Substitutions in a minibinder against a Pseudomonas SDR family oxidoreductase

An exposed strand asks a binder to satisfy backbone hydrogen bonds while also covering the oily side chains around them. This site on a Pseudomonas SDR family NAD(P)-dependent oxidoreductase poses that problem, with flanking helices that mix hydrophobic and charged residues. The 83-residue starting binder meets it with a strand and two helices. Every structure described here, and every gain, loss or tie, is computed rather than measured.

Target sequence: MTSTIAIITGAAQGIGAAIARRFVQEGCFVYVTDVNDVLGRATVTALGDRACYLHLDVRSEEDWQRVTTHVLEAHGRLDVVVNNAGITGFEQGAAQHDPEHA

Starting binder: QELLRPTIKFTFYIEKEEEEEGGEEEEYEYVPVYFLNPELSEELFEFIKEALREMGLKFGYEKEVRWFTDSELFKSFYKSALQ

The two are predicted to dock like this:
Amino acid sequence: MTSTIAIITGAAQGIGAAIARRFVQEGCFVYVTDVNDVLGRATVTALGDRACYLHLDVRSEEDWQRVTTHVLEAHGRLDVVVNNAGITGFEQGAAQHDPEHA
Amino acid sequence: QELLRPTIKFTFYIEKEEEEEGGEEEEYEYVPVYFLNPELSEELFEFIKEALREMGLKFGYEKEVRWFTDSELFKSFYKSALQ
Repeated sequence: MTSTIAIITGAAQGIGAAIARRFVQEGCFVYVTDVNDVLGRATVTALGDRACYLHLDVRSEEDWQRVTTHVLEAHGRLDVVVNNAGITGFEQGAAQHDPEHA
Repeated sequence: QELLRPTIKFTFYIEKEEEEEGGEEEEYEYVPVYFLNPELSEELFEFIKEALREMGLKFGYEKEVRWFTDSELFKSFYKSALQ
């Protein structure tokens, strides 16, 4: 049994959901997080017992605090954070690549 | 006030397929990944790559090893989204 605990943001669909599914297939426990609660809960239902949905707006410190606290209280560890929703301000552009953008 | 811990960070940059028409320029999605347990990073990194390949996506990545306090690491999760 694996004890790997992951948080993935933007995980209700798309790239985030694909990563979540692969992590679950490999035995990780995955917190699927997103702001679209309906779609996020559907994704977790499809993933089964090794996934849990939590609402998380990646721009919100308060949401991050709530989610990380929940995960640590439930499992005592957090091994990986995939911040897939993190670059939502796209304009994108400009900054994205070089992050430096500056 | 806090202990520093080694964290392996990969930033994936994933090509969006929008360059062919619509007149849009090629764009990238950036996905930072923080491995808080470095011992697991190689396996988890491969799982992410395979998920991206299964979706047919083109991507690259940059690796960075940094020492963070818990506070700095936590802030990194949401501050990068605010830039």

Residues belong to the binder unless identified as the target's.

Step 1 makes V33Y/L44Y/F77T. V33 in the pairing strand touches target V82, L44 in the first helix touches target T4, F23 and V80, and F77 in the second helix touches target W64, V81 and N83. Predicted affinity for this variant falls sharply. The binder shifts, with Y33 reaching target I19, Y44 trading target V80 for C28, and T77 keeping only target W64. Added bulk on one side of the strand and lost bulk on the other may unseat it.

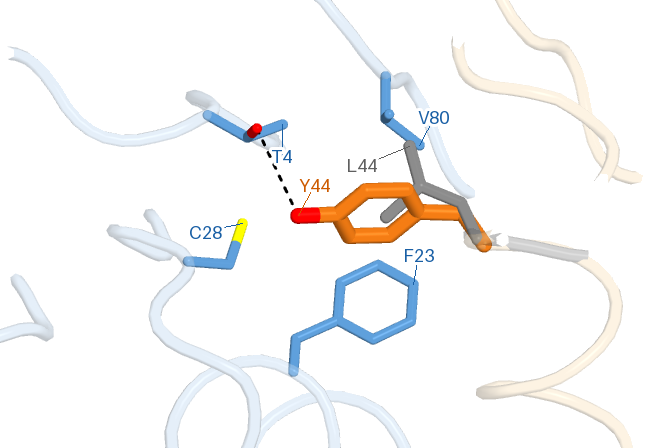
L44Y beside target T4, F23, C28 and V80, with the old side chain gray, the new one orange and target residues blue. Dashes in these pictures mark polar contacts in a single prediction; the text follows the consensus of the predictions, so the two can differ.

Step 2 makes E29Q/L57Y/A81S. Strand residue E29 has no steady partner, loop residue L57 touches target I15, and helical A81 touches target V58. With these in place, the binder roughly matches the running best in predicted affinity. Q29 and S81 form hydrogen bonds to target N84 and N83, respectively, which may only repay the cost of displacing water.

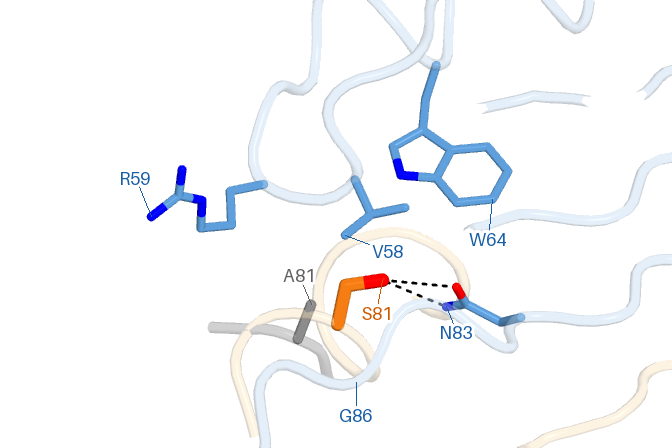
A81S beside target V58, R59, W64 and N83.

Step 3 makes F35Y/L36T/N37D where the strand becomes a loop. F35 touches target V80, L36 lies against target L78 and D79, and N37 hydrogen-bonds to target D79. All told, the variant is predicted to bind more weakly. Y35 keeps its contact, T36 exchanges packing for hydrogen bonds, and D37 nearly leaves target D79, plausibly because the carboxylates repel.

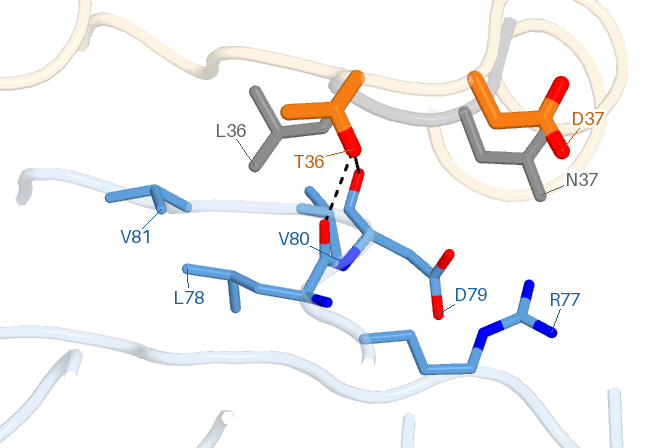
L36T/N37D beside target L78, D79 and V80.

Step 4 makes L36I/K75R/F77I. L36 meets target L78 and D79, F77 rests on target W64 and V81, and helical K75 has no steady partner. Predicted affinity goes up, and this variant becomes the running best. Both isoleucines keep their predecessors' contacts, R75 stays free, and Y78 loses its hydrogen bond to target E61. The contacts do not explain the gain.

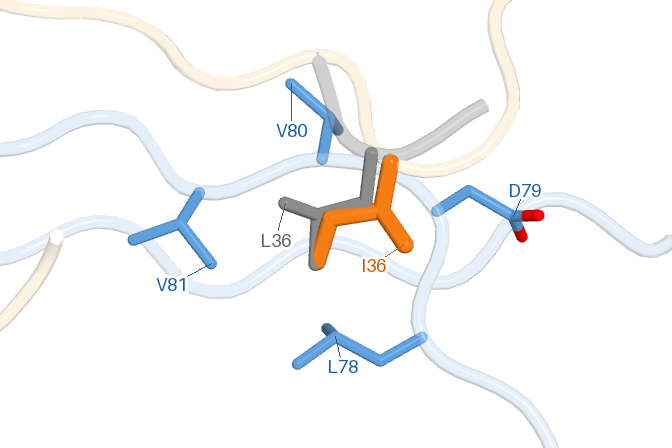
L36I beside target L78, D79, V80 and V81.

Step 5 makes F35W/A51R/Y61L. F35 touches target V80, A51 in the first helix faces target I19, and Y61 in the third strand lies outside the interface. With these in place, the binder is predicted to fall far short of the running best. No reliable complex emerges, so new contacts are unknown. Tryptophan or arginine may be too large for its hydrophobic site.

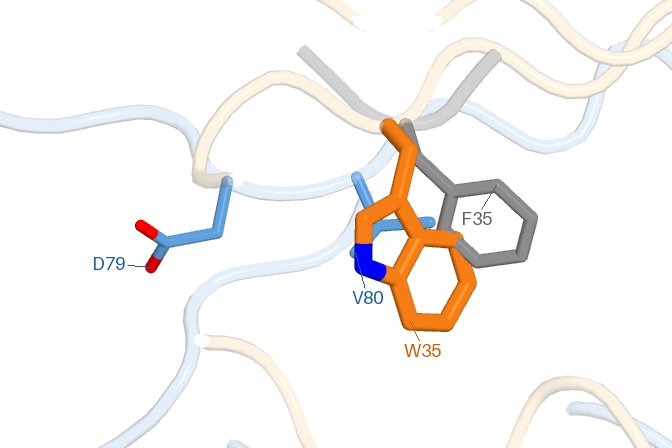
F35W beside target D79 and V80.

Step 6 makes I36L/M55L/I77M. I36 touches target L78 and D79, helical M55 touches target I15 and A18, and I77 touches target W64 and V81. Overall, the variant is expected to bind more weakly. Each new residue keeps the same partners, so the cause is unclear, though side-chain shape may matter.

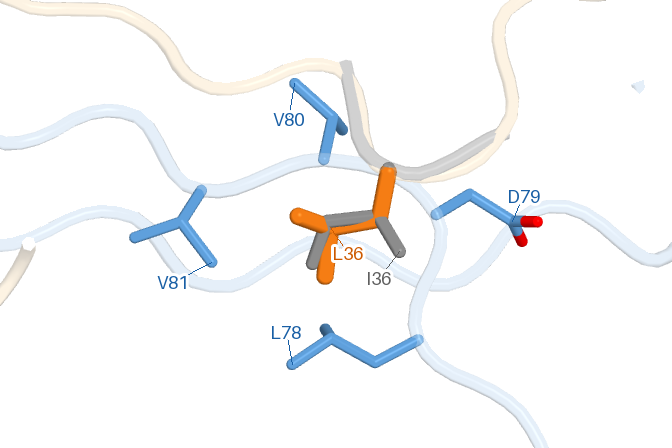
I36L beside target L78, D79, V80 and V81.

Step 7 makes Y13R/F47L/E54D. Y13 in the first strand has no steady partner, while on the first helix F47 covers target M1, R22, F23 and E26, and E54 forms a salt bridge with target R22. Predicted affinity stays about the same. L47 retains only target F23 and E26, and D54 preserves the bridge. New contacts from A51 and M55 to target A18 and G14 may offset the loss.

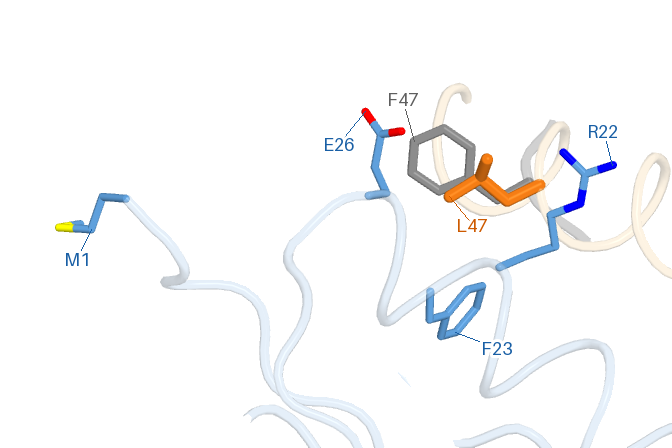
F47L beside target M1, R22, F23 and E26.

Step 8 makes Y13A/E27Q/Y34M. Y13 and loop residue E27 lack steady partners, and Y34 pairs through its backbone with target V81. With these in place, the modelled binder underperforms the running best. M34 keeps the pairing, but E43, L44 and F47 lose target M1, suggesting an indirect effect on how the first helix sits.

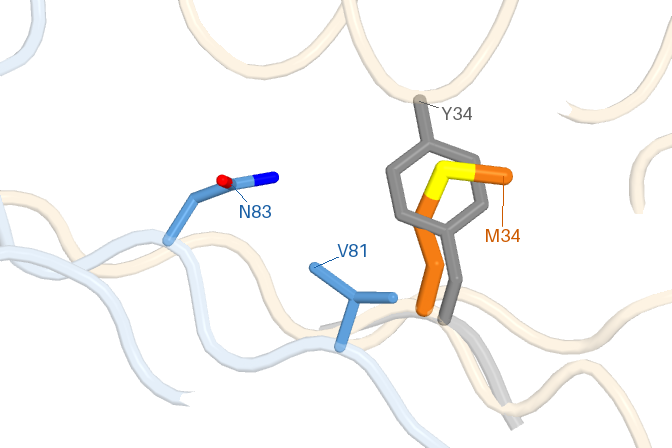
Y34M beside target V81 and N83.

Step 9 makes P32F/I36M/E62Q. Strand residue P32 pairs with target N83, I36 touches target L78 and D79, and E62 in the third strand is free. All told, the variant is predicted to bind about as well as the running best. M36 extends to target V80 and V81, but F32 keeps only backbone pairing, and N37 loses its backbone bond to target D79. These effects may cancel.

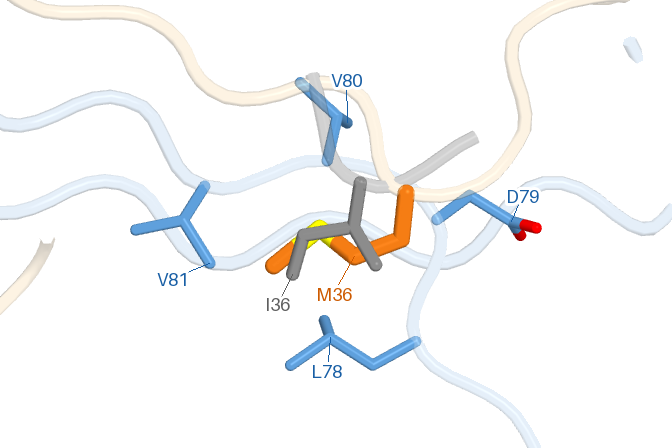
I36M beside target L78, D79, V80 and V81.

Step 10 makes Y28R/F35Q/L40W. Strand residue Y28 is free, F35 touches target V80, and L40 in the first helix touches target T4 and D79. Predicted affinity drops steeply. Q35 only grazes the target, W40 meets target M1 instead, and F74 loses target E61 and W64. Weakened hydrophobic packing around the strand's end is a likely cause.

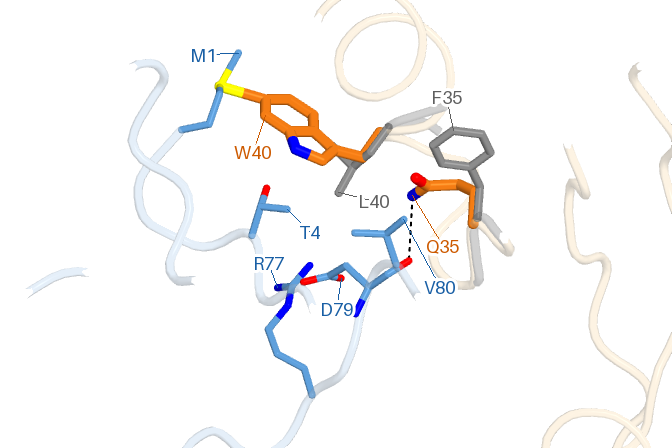
F35Q/L40W beside target M1, T4, D79 and V80.

Step 11 makes V31L/L44F/I48S. Strand residue V31 touches target N84, L44 touches target M1, T4, F23 and V80, and helical I48 touches target I19 and F23. With these in place, the binder trails the running best in predicted affinity. L31 adds target V82, but the small, polar S48 nearly loses its hydrophobic partners. F44, like Y44 earlier, reaches target C28 and leaves target V80, suggesting that a ring fits poorly here.

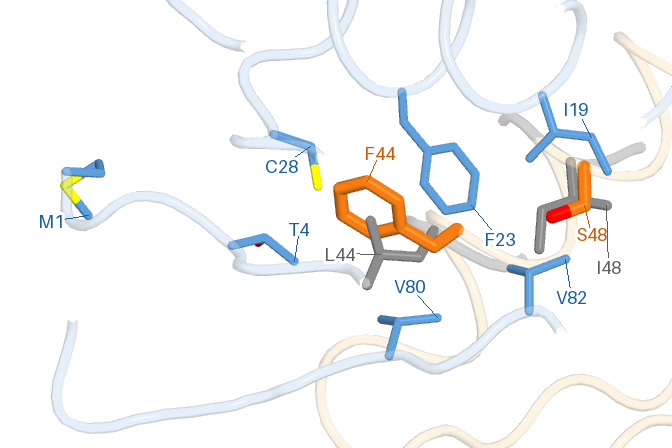
L44F/I48S beside target T4, I19, F23, C28 and V80.

Step 12 makes Y30P/N37L/F74L. Strand residue Y30 grazes target N83, N37 hydrogen-bonds to target D79, and F74 in the second helix covers target E61, W64, Q65 and T68. Overall, the variant is predicted to bind far more weakly. L37 loses the hydrogen bonds, and neither P30 nor L74 holds a steady contact. Each loss may contribute, and proline may also distort the strand.

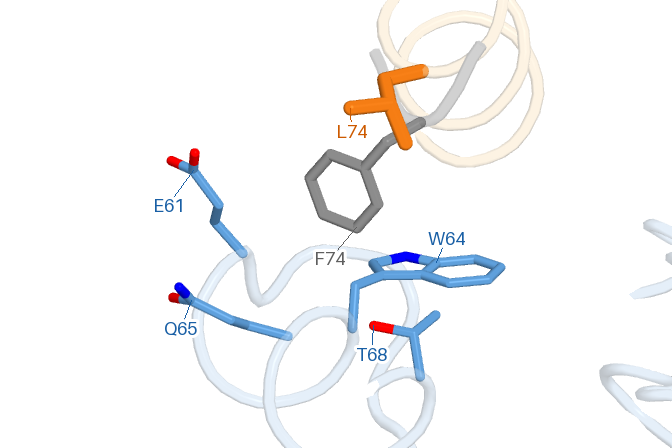
F74L beside target E61, W64, Q65 and T68.

Step 13 makes E29Q/L44M/G60K. E29 now touches target T88, L44 touches target M1, T4, F23 and V80, and G60 in the third strand is free. Predicted affinity goes up, and this variant becomes the running best. Q29 hydrogen-bonds to target N84, flexible M44 keeps leucine's partners, and K60 stays free. The new bonds may help, but they also appear in the tie at step 2, so no single substitution can be credited.

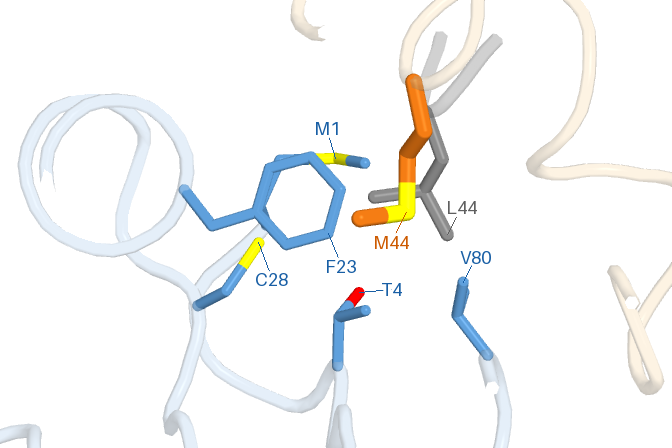
L44M beside target M1, T4, F23, C28 and V80.

Step 14 makes K16P/Y34F/L57Y. Loop residue K16 has no steady partner, Y34 pairs with target V81, and L57 touches target I15. With these in place, the binder is predicted to underperform the running best. F34 and Y57 keep those contacts and L52 gains target I15, leaving the decline unexplained.

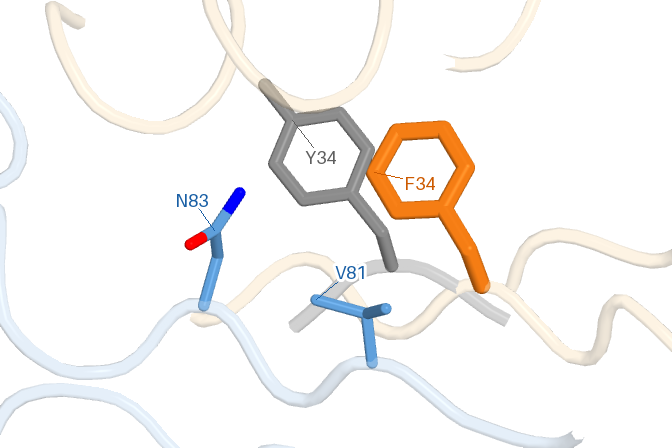
Y34F beside target V81 and N83.

Step 15 makes F35I/F47L/A51W. F35 touches target V80, F47 covers target M1, R22, F23 and E26, and A51 faces target I19. All told, the variant is expected to bind much more weakly. L47 keeps its partners and W51 spreads over target I15, A18, I19 and R22, but I35 loses target V80, I14 loses target I15, and N37 loses its backbone bond to target D79. Tryptophan may wedge the helix outward, while isoleucine may lack phenylalanine's reach.

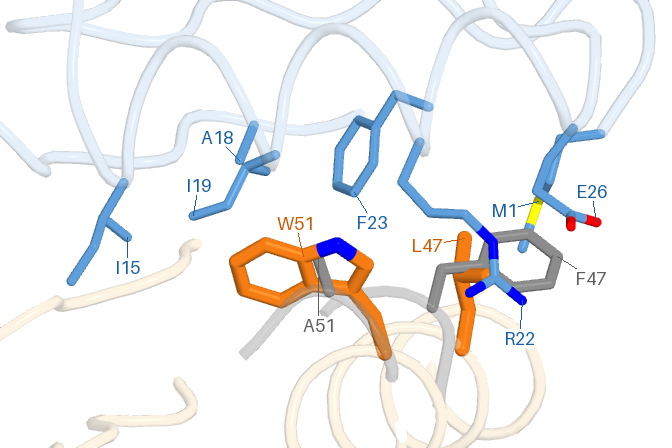
F47L/A51W beside target I15, A18, I19, R22 and F23.

Step 16 makes Y30P/Y34F/F74L. Y30 grazes target N83, Y34 pairs with target V81, and F74 now rests on target W64 and T68. Predicted affinity goes down. F34 stays paired, but P30 disengages, L74 loses target W64, and Q29 loses its bond to the side chain of target N84. The decline is milder than in step 12, hinting that N37L is costly there, although the designs also differ elsewhere.

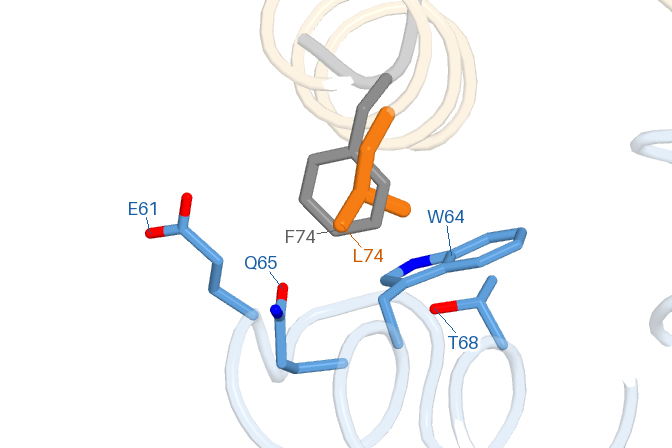
F74L beside target E61, W64, Q65 and T68.

The best design overall comes from step 13 and carries E29Q/L36I/L44M/G60K/K75R/F77I. It is predicted to bind more strongly than the start, with a confidently modelled interface.

Final binder: QELLRPTIKFTFYIEKEEEEEGGEEEEYQYVPVYFINPELSEEMFEFIKEALREMGLKFKYEKEVRWFTDSELFRSIYKSALQ

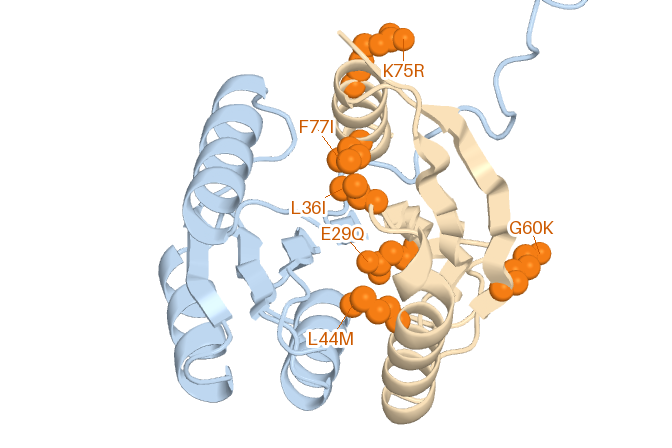
The final complex, with the target pale blue, the binder pale orange and side chains that differ from the start as orange spheres.

The predictions favor a binder whose backbone at positions 32, 34, 36 and 37 pairs with target N83, V81 and D79, flanked by the amides Q29 and N37 facing target N84 and D79. Along this stretch they favor tyrosine at 34, phenylalanine at 35 against target V80, and isoleucine or methionine at 36. On the first helix, they favor aliphatic side chains at 40, 44 and 48 across target T4, I19 and F23, a small residue at 51 and methionine at 55, while 47 appears more tolerant. On the second, they favor an aromatic ring at 74 and isoleucine at 77 against target W64.

They disfavor proline at 30, an acid or leucine at 37, rings at 40 or 44, bulk at 51, and small polar residues at 48 or 77. Because every step changes several residues together, each preference remains an inference.